A minibinder for a Propionibacteriaceae nitroreductase domain

A tyrosine, offering both an aromatic ring and a hydroxyl group, stood in a loop at the binding site of the target, a nitroreductase domain-containing protein from Propionibacteriaceae. Its partner was a helical minibinder of 84 residues. All structures and binding changes were computed predictions, not measurements.

Target sequence: MANHTHEINDLLRGRWSPRNFDSTHDIAREDIDMMLEAARWAPSAMNRQPWKFIVGLRDETRERIDKHVRGYSDWALDASALIVNCYQKNPDSALDFALYDLGGAVAHMSVEAEDIGAKLRQFATFDRDGLANEFGLGDEWIPVTICAVGTPGEMASSFGRERKPASELTF

Starting binder: SVRLSPDLSLKERAEEVVKIILEILSENGMSEEILEKMKKVFEESDNKEEALLKILGMVPESGEKEEVQKEIGDLVEDNIFPID

Co-folded model of the target and the binder:
Amino acid sequence: MANHTHEINDLLRGRWSPRNFDSTHDIAREDIDMMLEAARWAPSAMNRQPWKFIVGLRDETRERIDKHVRGYSDWALDASALIVNCYQKNPDSALDFALYDLGGAVAHMSVEAEDIGAKLRQFATFDRDGLANEFGLGDEWIPVTICAVGTPGEMASSFGRERKPASELTF
Amino acid sequence: SVRLSPDLSLKERAEEVVKIILEILSENGMSEEILEKMKKVFEESDNKEEALLKILGMVPESGEKEEVQKEIGDLVEDNIFPID
């Protein structure tokens, strides 16, 4: 029986985006795998699953990601993992859902991160063209945001948690 | 870091952000030649958000400019691309 006390799921309500990360934290590969599994179960138009992720832990892939983040979002260099969120363009469709579907997959990933005890911040301030060239994405795959995943650092207060009133959500 | 009014449009935010970035870089010794190139990149771009990212990539790497680079990157992130 669902809880009807006007409270939403704790994971949805409790997540927040840190302004910085503890550089000594090492997230387990298994935890990243669970986040990716959560993304994999997101719905998508025609079940096209138009998403792909570049995962950087403390490895060569991470160094290649960092190259295109440094100078843009230096705070993200301290995160335990960086995950680049890419969608596959569908140029033959008048209404292309690929970006929308990616957003859903990343939302699933964010909730899973909270469940495993990590914090996740999405950011868009990075060298998008350089990163796309670095990983050979061509014209087909578009990097949109990066998830910084880890443990909040000292003084890692959130950006604020204000939301417009619920009455403004509907017409 | 600077937080611009929530009433500004994205274009207005980008215009204010680029002004502040150029002032910061000028005060920290960036050459007038590079500053003028940055200004032209912004003015000529059809996508002001992408122009700001391009400008961040134009900052020369150096040890003394590392903190300036963090400051201007945070300015863009906080006012153009915040996600929470």

That tyrosine, target Y72, met L53, L56 and G57 of the binder's third helix. From the fourth helix, E77 and D78 formed salt bridges with target R121 and R19, respectively, while V76 and F81 lay against target T125 and A124. The binder's tail reached target S17 and Q122.

The first design introduced I24T/P82I/D84V, and the verdict for predicted binding was a large improvement. In the tail, D84 had formed a salt bridge with target R15 and hydrogen bonds with target S17 and R163. Valine gave these up and, along with the new I82, settled against target F159. Covering this aromatic ring plausibly outweighed the polar losses, although no mutation was tested alone. Position 24, in the first helix, made no lasting contact. This design became the running best.

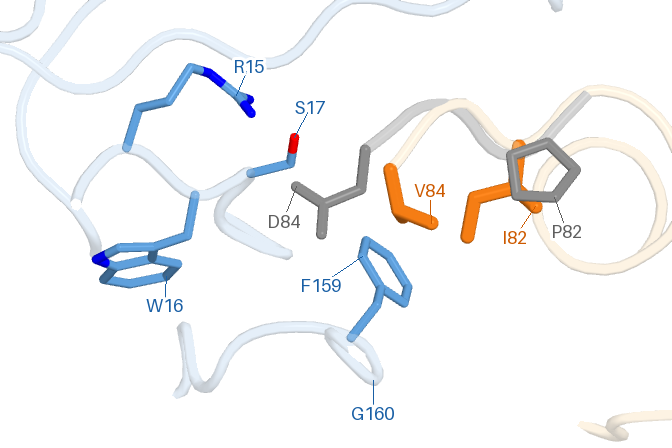
D84V and P82I near target R15, S17 and F159, with old side chains gray, new ones orange and target residues blue. Throughout, dashed lines are the polar contacts of just the one model drawn; some don't hold up in repeat predictions, and the text doesn't count them.

With R3K/G57A/E77T, predicted affinity worsened greatly. The binder could not be placed reliably, so only the old contacts offered clues. Loop residue R3 had sat near target R19, and the G57 backbone had hydrogen-bonded to target Y72. E77 had paired with target R121, which a short, neutral threonine could hardly reproduce.

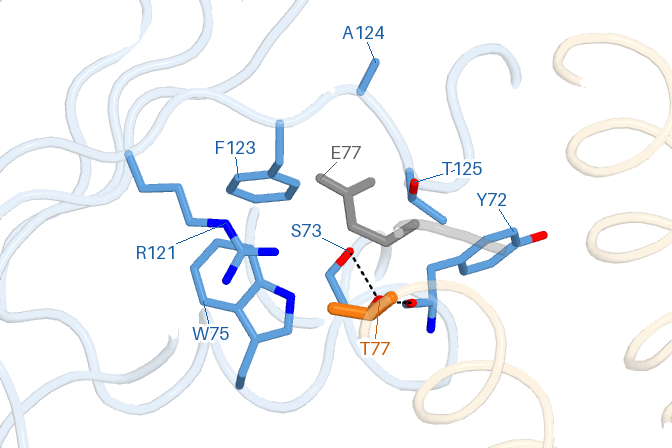
E77T beside target R121, F123 and T125.

When A14H/E64M was made, modelled recognition of the target improved. Neither position 14 in the first helix nor position 64 in a loop touched the target consistently, before or after, so the contacts did not explain the gain. Both mutations were carried forward.

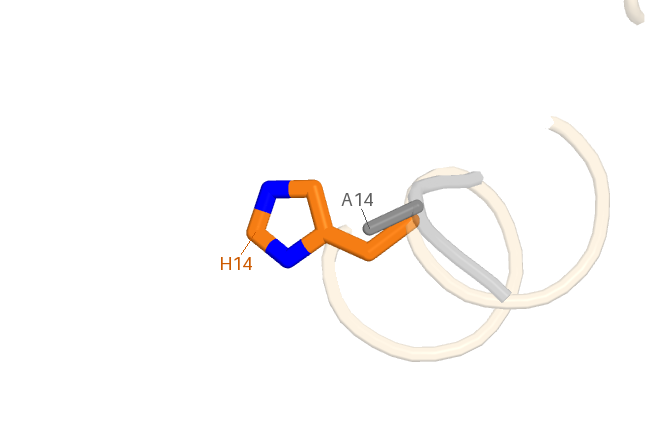
A14H, with no target residue near enough to be drawn.

L53I/P60K left the binder's predicted hold tighter than that of the running best. Isoleucine kept leucine's contacts with target Y72 and T125. Further along the third helix, where proline had made no regular contact, K60 lay along target R70 and hydrogen-bonded to the backbone of target K67 and R70. Lysine's reach toward backbone carbonyls may have helped, even as binder G57 lost its bond to target Y72 and binder Q69 drew back from target G71. Both mutations were kept.

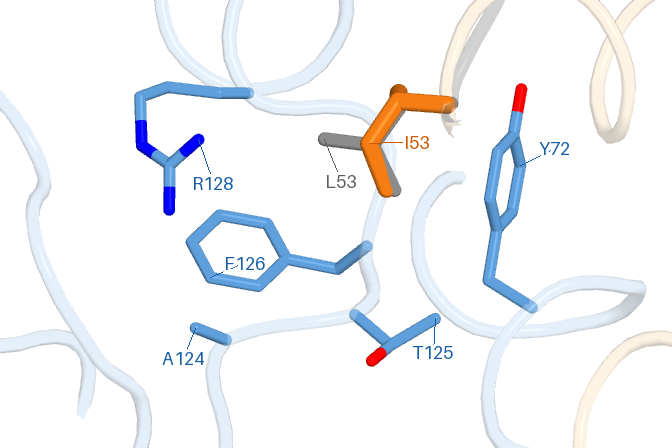
L53I beside target Y72 and T125.

For I53W/L56H, the computed verdict was severe impairment. Both aliphatic residues had rested on target Y72, and no dependable arrangement emerged after their replacement. A bulky indole and a polar imidazole may have fitted poorly around the tyrosine. The pair was discarded.

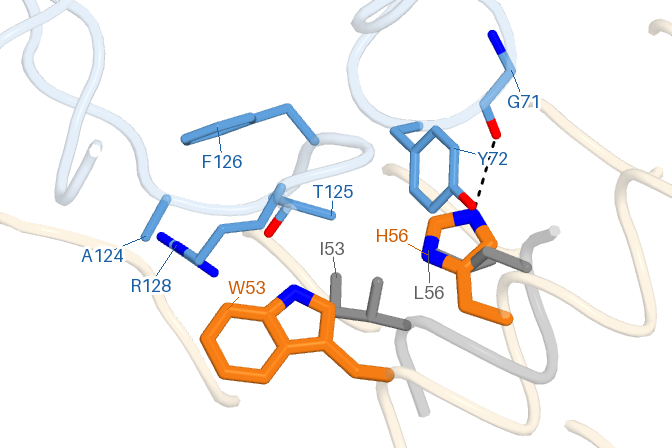
I53W and L56H near target G71, Y72 and T125.

G73Y/F81S came next, and expected affinity fell sharply. In the fourth helix, G73 had grazed target Y72 and T125, while F81 had covered target A124 and T125. The new binding geometry was uncertain, but crowding at the glycine and loss of the phenyl ring were both possible causes.

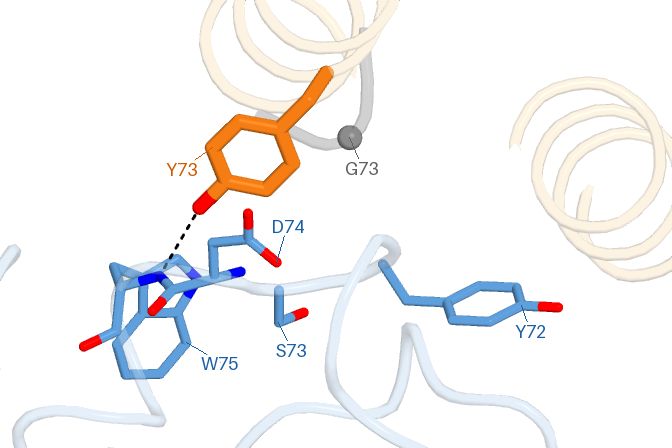
G73Y near target Y72, S73, D74 and W75.

With R3H/K70Y in place, predicted recognition deteriorated. Histidine removed a positive charge from beside target R19, and tyrosine in the fourth helix leaned on target D74, which lysine had only brushed. Neither change looked harmful from the contacts, though losing a positive charge near that aspartate may have mattered.

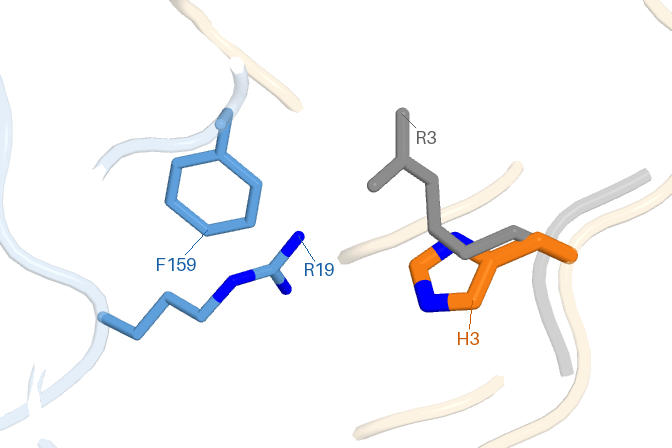
R3H near target R19 and F159.

I53L/L56V/I83G left the modelled hold far looser. The restored L53 touched target T125 but no longer Y72, which the smaller V56 still reached. In the tail, glycine exchanged isoleucine's contact with target Q122 for a backbone hydrogen bond to target S17. Binder K60 and F81 also lost some packing. New hydrogen bonds from binder E77 apparently could not repay the lost nonpolar contact.

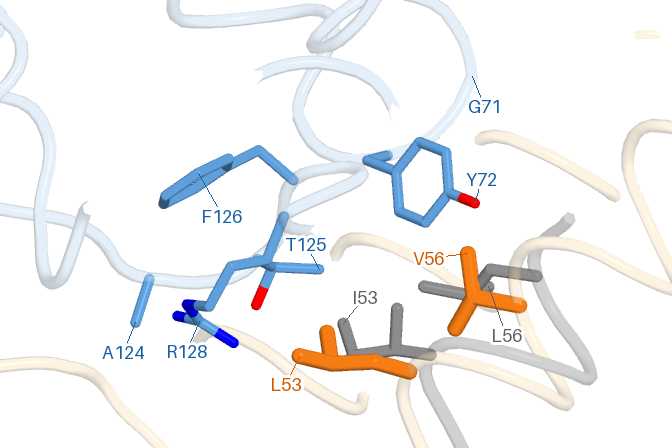
I53L and L56V beside target Y72 and T125.

On introducing F81A/I83T, the prediction was a large impairment of binding. Alanine scarcely reached target T125, whereas phenylalanine had covered both it and A124. T83 hydrogen-bonded to the backbone of target Q122 instead of resting against that residue. Again, the smaller side chains seemed to leave too much surface uncovered.

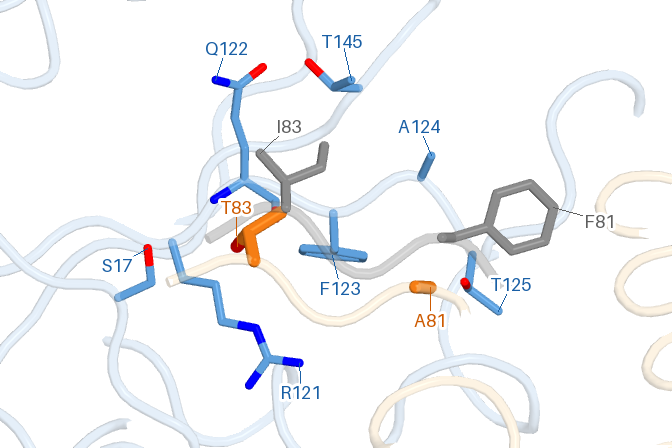
I83T and F81A near target Q122, A124 and T125.

After R3W/K70Y/I83Y, computed affinity worsened. Yet every new ring found a partner: W3 met target F159, Y70 met target D74 and W75, and Y83 kept target Q122 while adding T145 and a backbone bond to S17. The richer contacts did not account for the decline, and the running best stood.

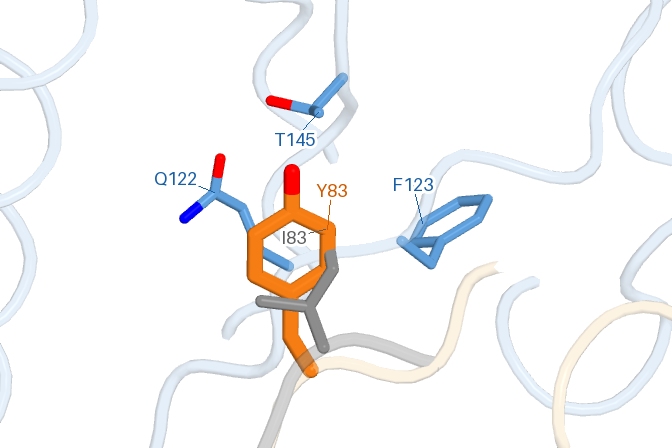
I83Y beside target Q122, F123 and T145.

Once K70L/I83L/V84I was made, modelled recognition declined. The tail residues kept their target partners, Q122 and F159. L70 put a hydrocarbon against the charged target D74, and binder E66 now lay near that same acid, suggesting an electrostatic cost.

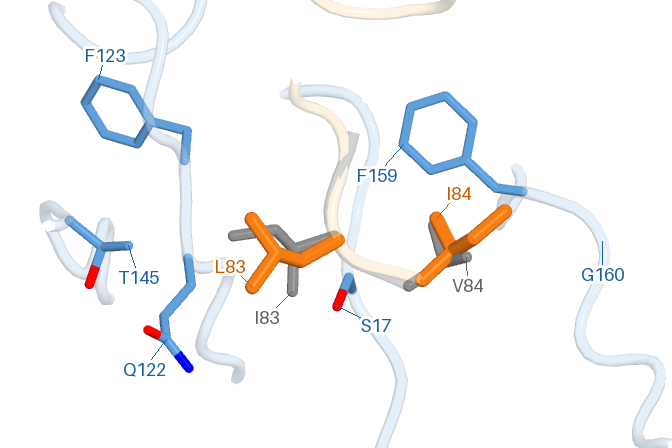
I83L and V84I near target Q122 and F159.

I53V/I82F loosened the predicted hold relative to the running best. Valine, a carbon smaller than isoleucine, retained target Y72 but lost T125, while F82 stayed on target F159. The shorter reach at position 53 was a plausible cause, inseparable here from the larger tail residue.

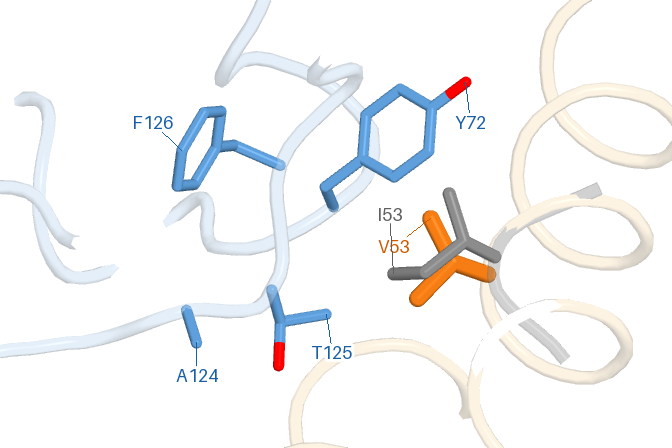
I53V beside target Y72 and T125.

The verdict on G57W/G73W was a steep loss of predicted binding. Both helical glycines had lain just within reach of target Y72, and the variant found no trustworthy placement. There was probably too little room for tryptophan at one or both positions.

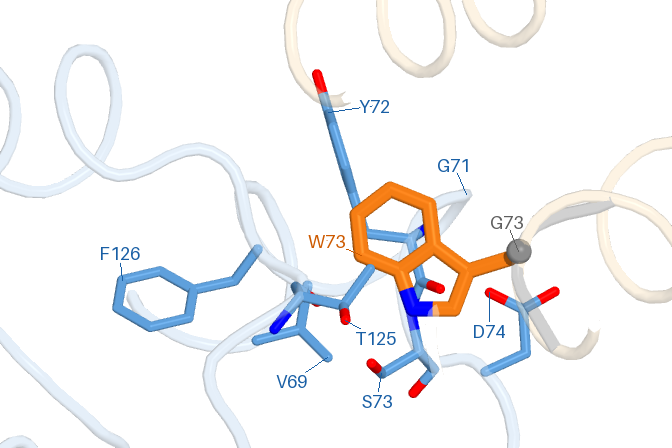
G73W, laid onto the earlier design's pose, near target Y72, S73 and T125.

With L56M/K60Q/K70R, expected affinity dropped. Methionine added target T125 to the contact with Y72, and R70 of the binder formed a salt bridge with target D74. Glutamine at position 60, however, kept only the hydrogen bond to the backbone of target R70, losing lysine's packing there and its bond to target K67. That loss may have outweighed the gains.

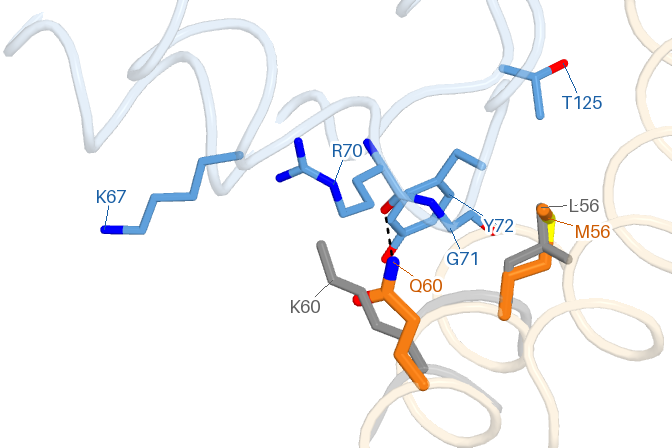
K60Q and L56M near target K67, R70 and Y72.

When E77M/F81Y was made, predicted recognition deteriorated greatly, and the binder's position became uncertain. Methionine could not replace glutamate's salt bridge to target R121 or its hydrogen bond to target T125. Tyrosine also added a hydroxyl to the ring that had lain on target A124 and T125, so either mutation could have contributed.

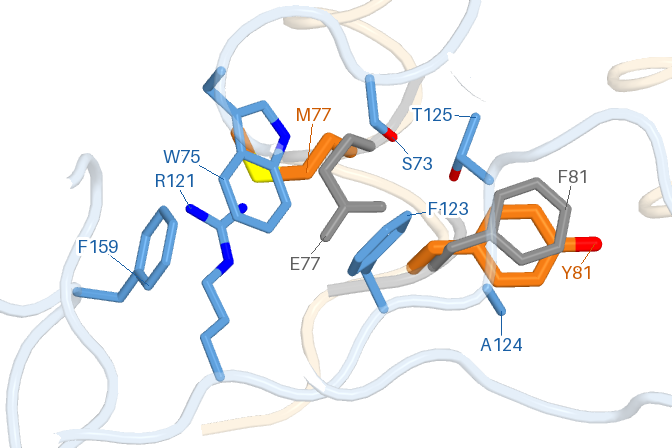
E77M and F81Y near target R121, A124 and T125.

E77Q/V84W left the computed hold much looser. Glutamine, similar to glutamate in size but uncharged, turned from target R121 to W75. Tryptophan left target F159 for the strand around Q122, and binder I82 and I83 lost their contacts. The broken ion pair and the rearranged tail were both likely costs.

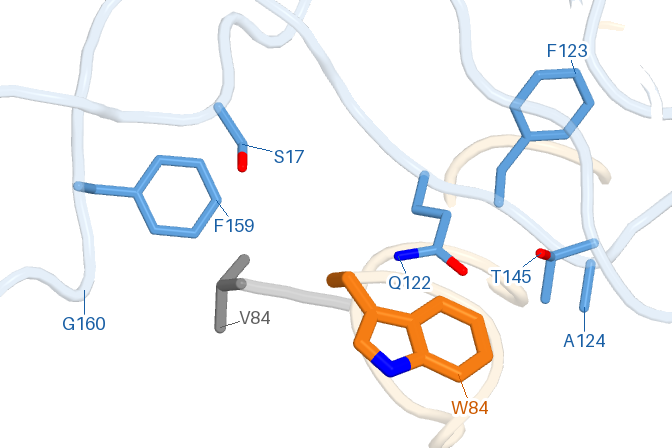
V84W among target S17, Q122, F123 and F159.

For Q69L/E77D, the modelled verdict was impairment. Position 69, in the fourth helix, still only skimmed target G71, and aspartate preserved the links to target R121 and T125. The decline was milder than in designs that neutralized position 77, suggesting that charge mattered most and glutamate's extra length might help too.

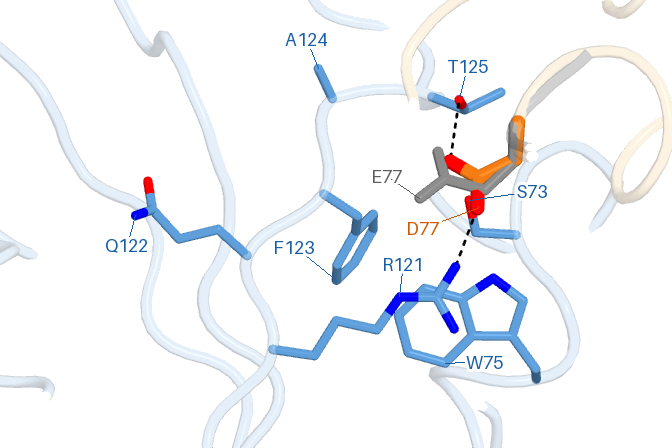
E77D beside target R121 and T125.

Following E77Y/I82L, predicted affinity worsened sharply. Tyrosine hydrogen-bonded to target R121 and the Q122 backbone but could form no salt bridge. L82 lost target F159, and binder F81 came away from target A124 and T125, perhaps displaced by the new ring.

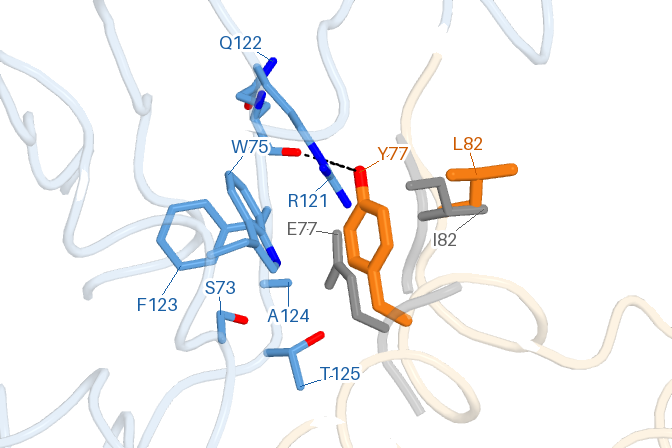
E77Y and I82L near target R121, Q122 and F123.

The best design overall was the fourth, carrying A14H/I24T/L53I/P60K/E64M/P82I/D84V. It was predicted to bind far better than the start, with a confidently modelled interface.

Final binder: SVRLSPDLSLKERHEEVVKIILETLSENGMSEEILEKMKKVFEESDNKEEALIKILGMVKESGMKEEVQKEIGDLVEDNIFIIV

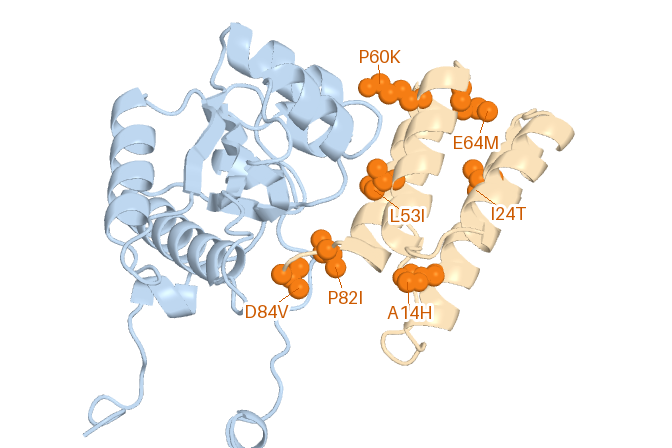
The final complex, with the target pale blue, the binder pale orange and side chains that differ from the start as orange spheres.

Although mutations were always tested in groups, the predictions favored a consistent pattern. Binder position 77 called for an acid, preferably glutamate, facing target R121 and T125, beside the unvaried pairing of binder D78 with target R19. Medium aliphatic residues at 53 and 56 suited target Y72, lysine at 60 suited the backbone of target K67 and R70, and phenylalanine at 81 suited target A124 and T125. The favored tail was aliphatic, with I82 and V84 on target F159 and I83 on target Q122. The predictions disfavored designs that neutralized position 77, enlarged the glycines at 57 and 73, shrank 81 or 83, or replaced the lysine at 70, even when new contacts appeared.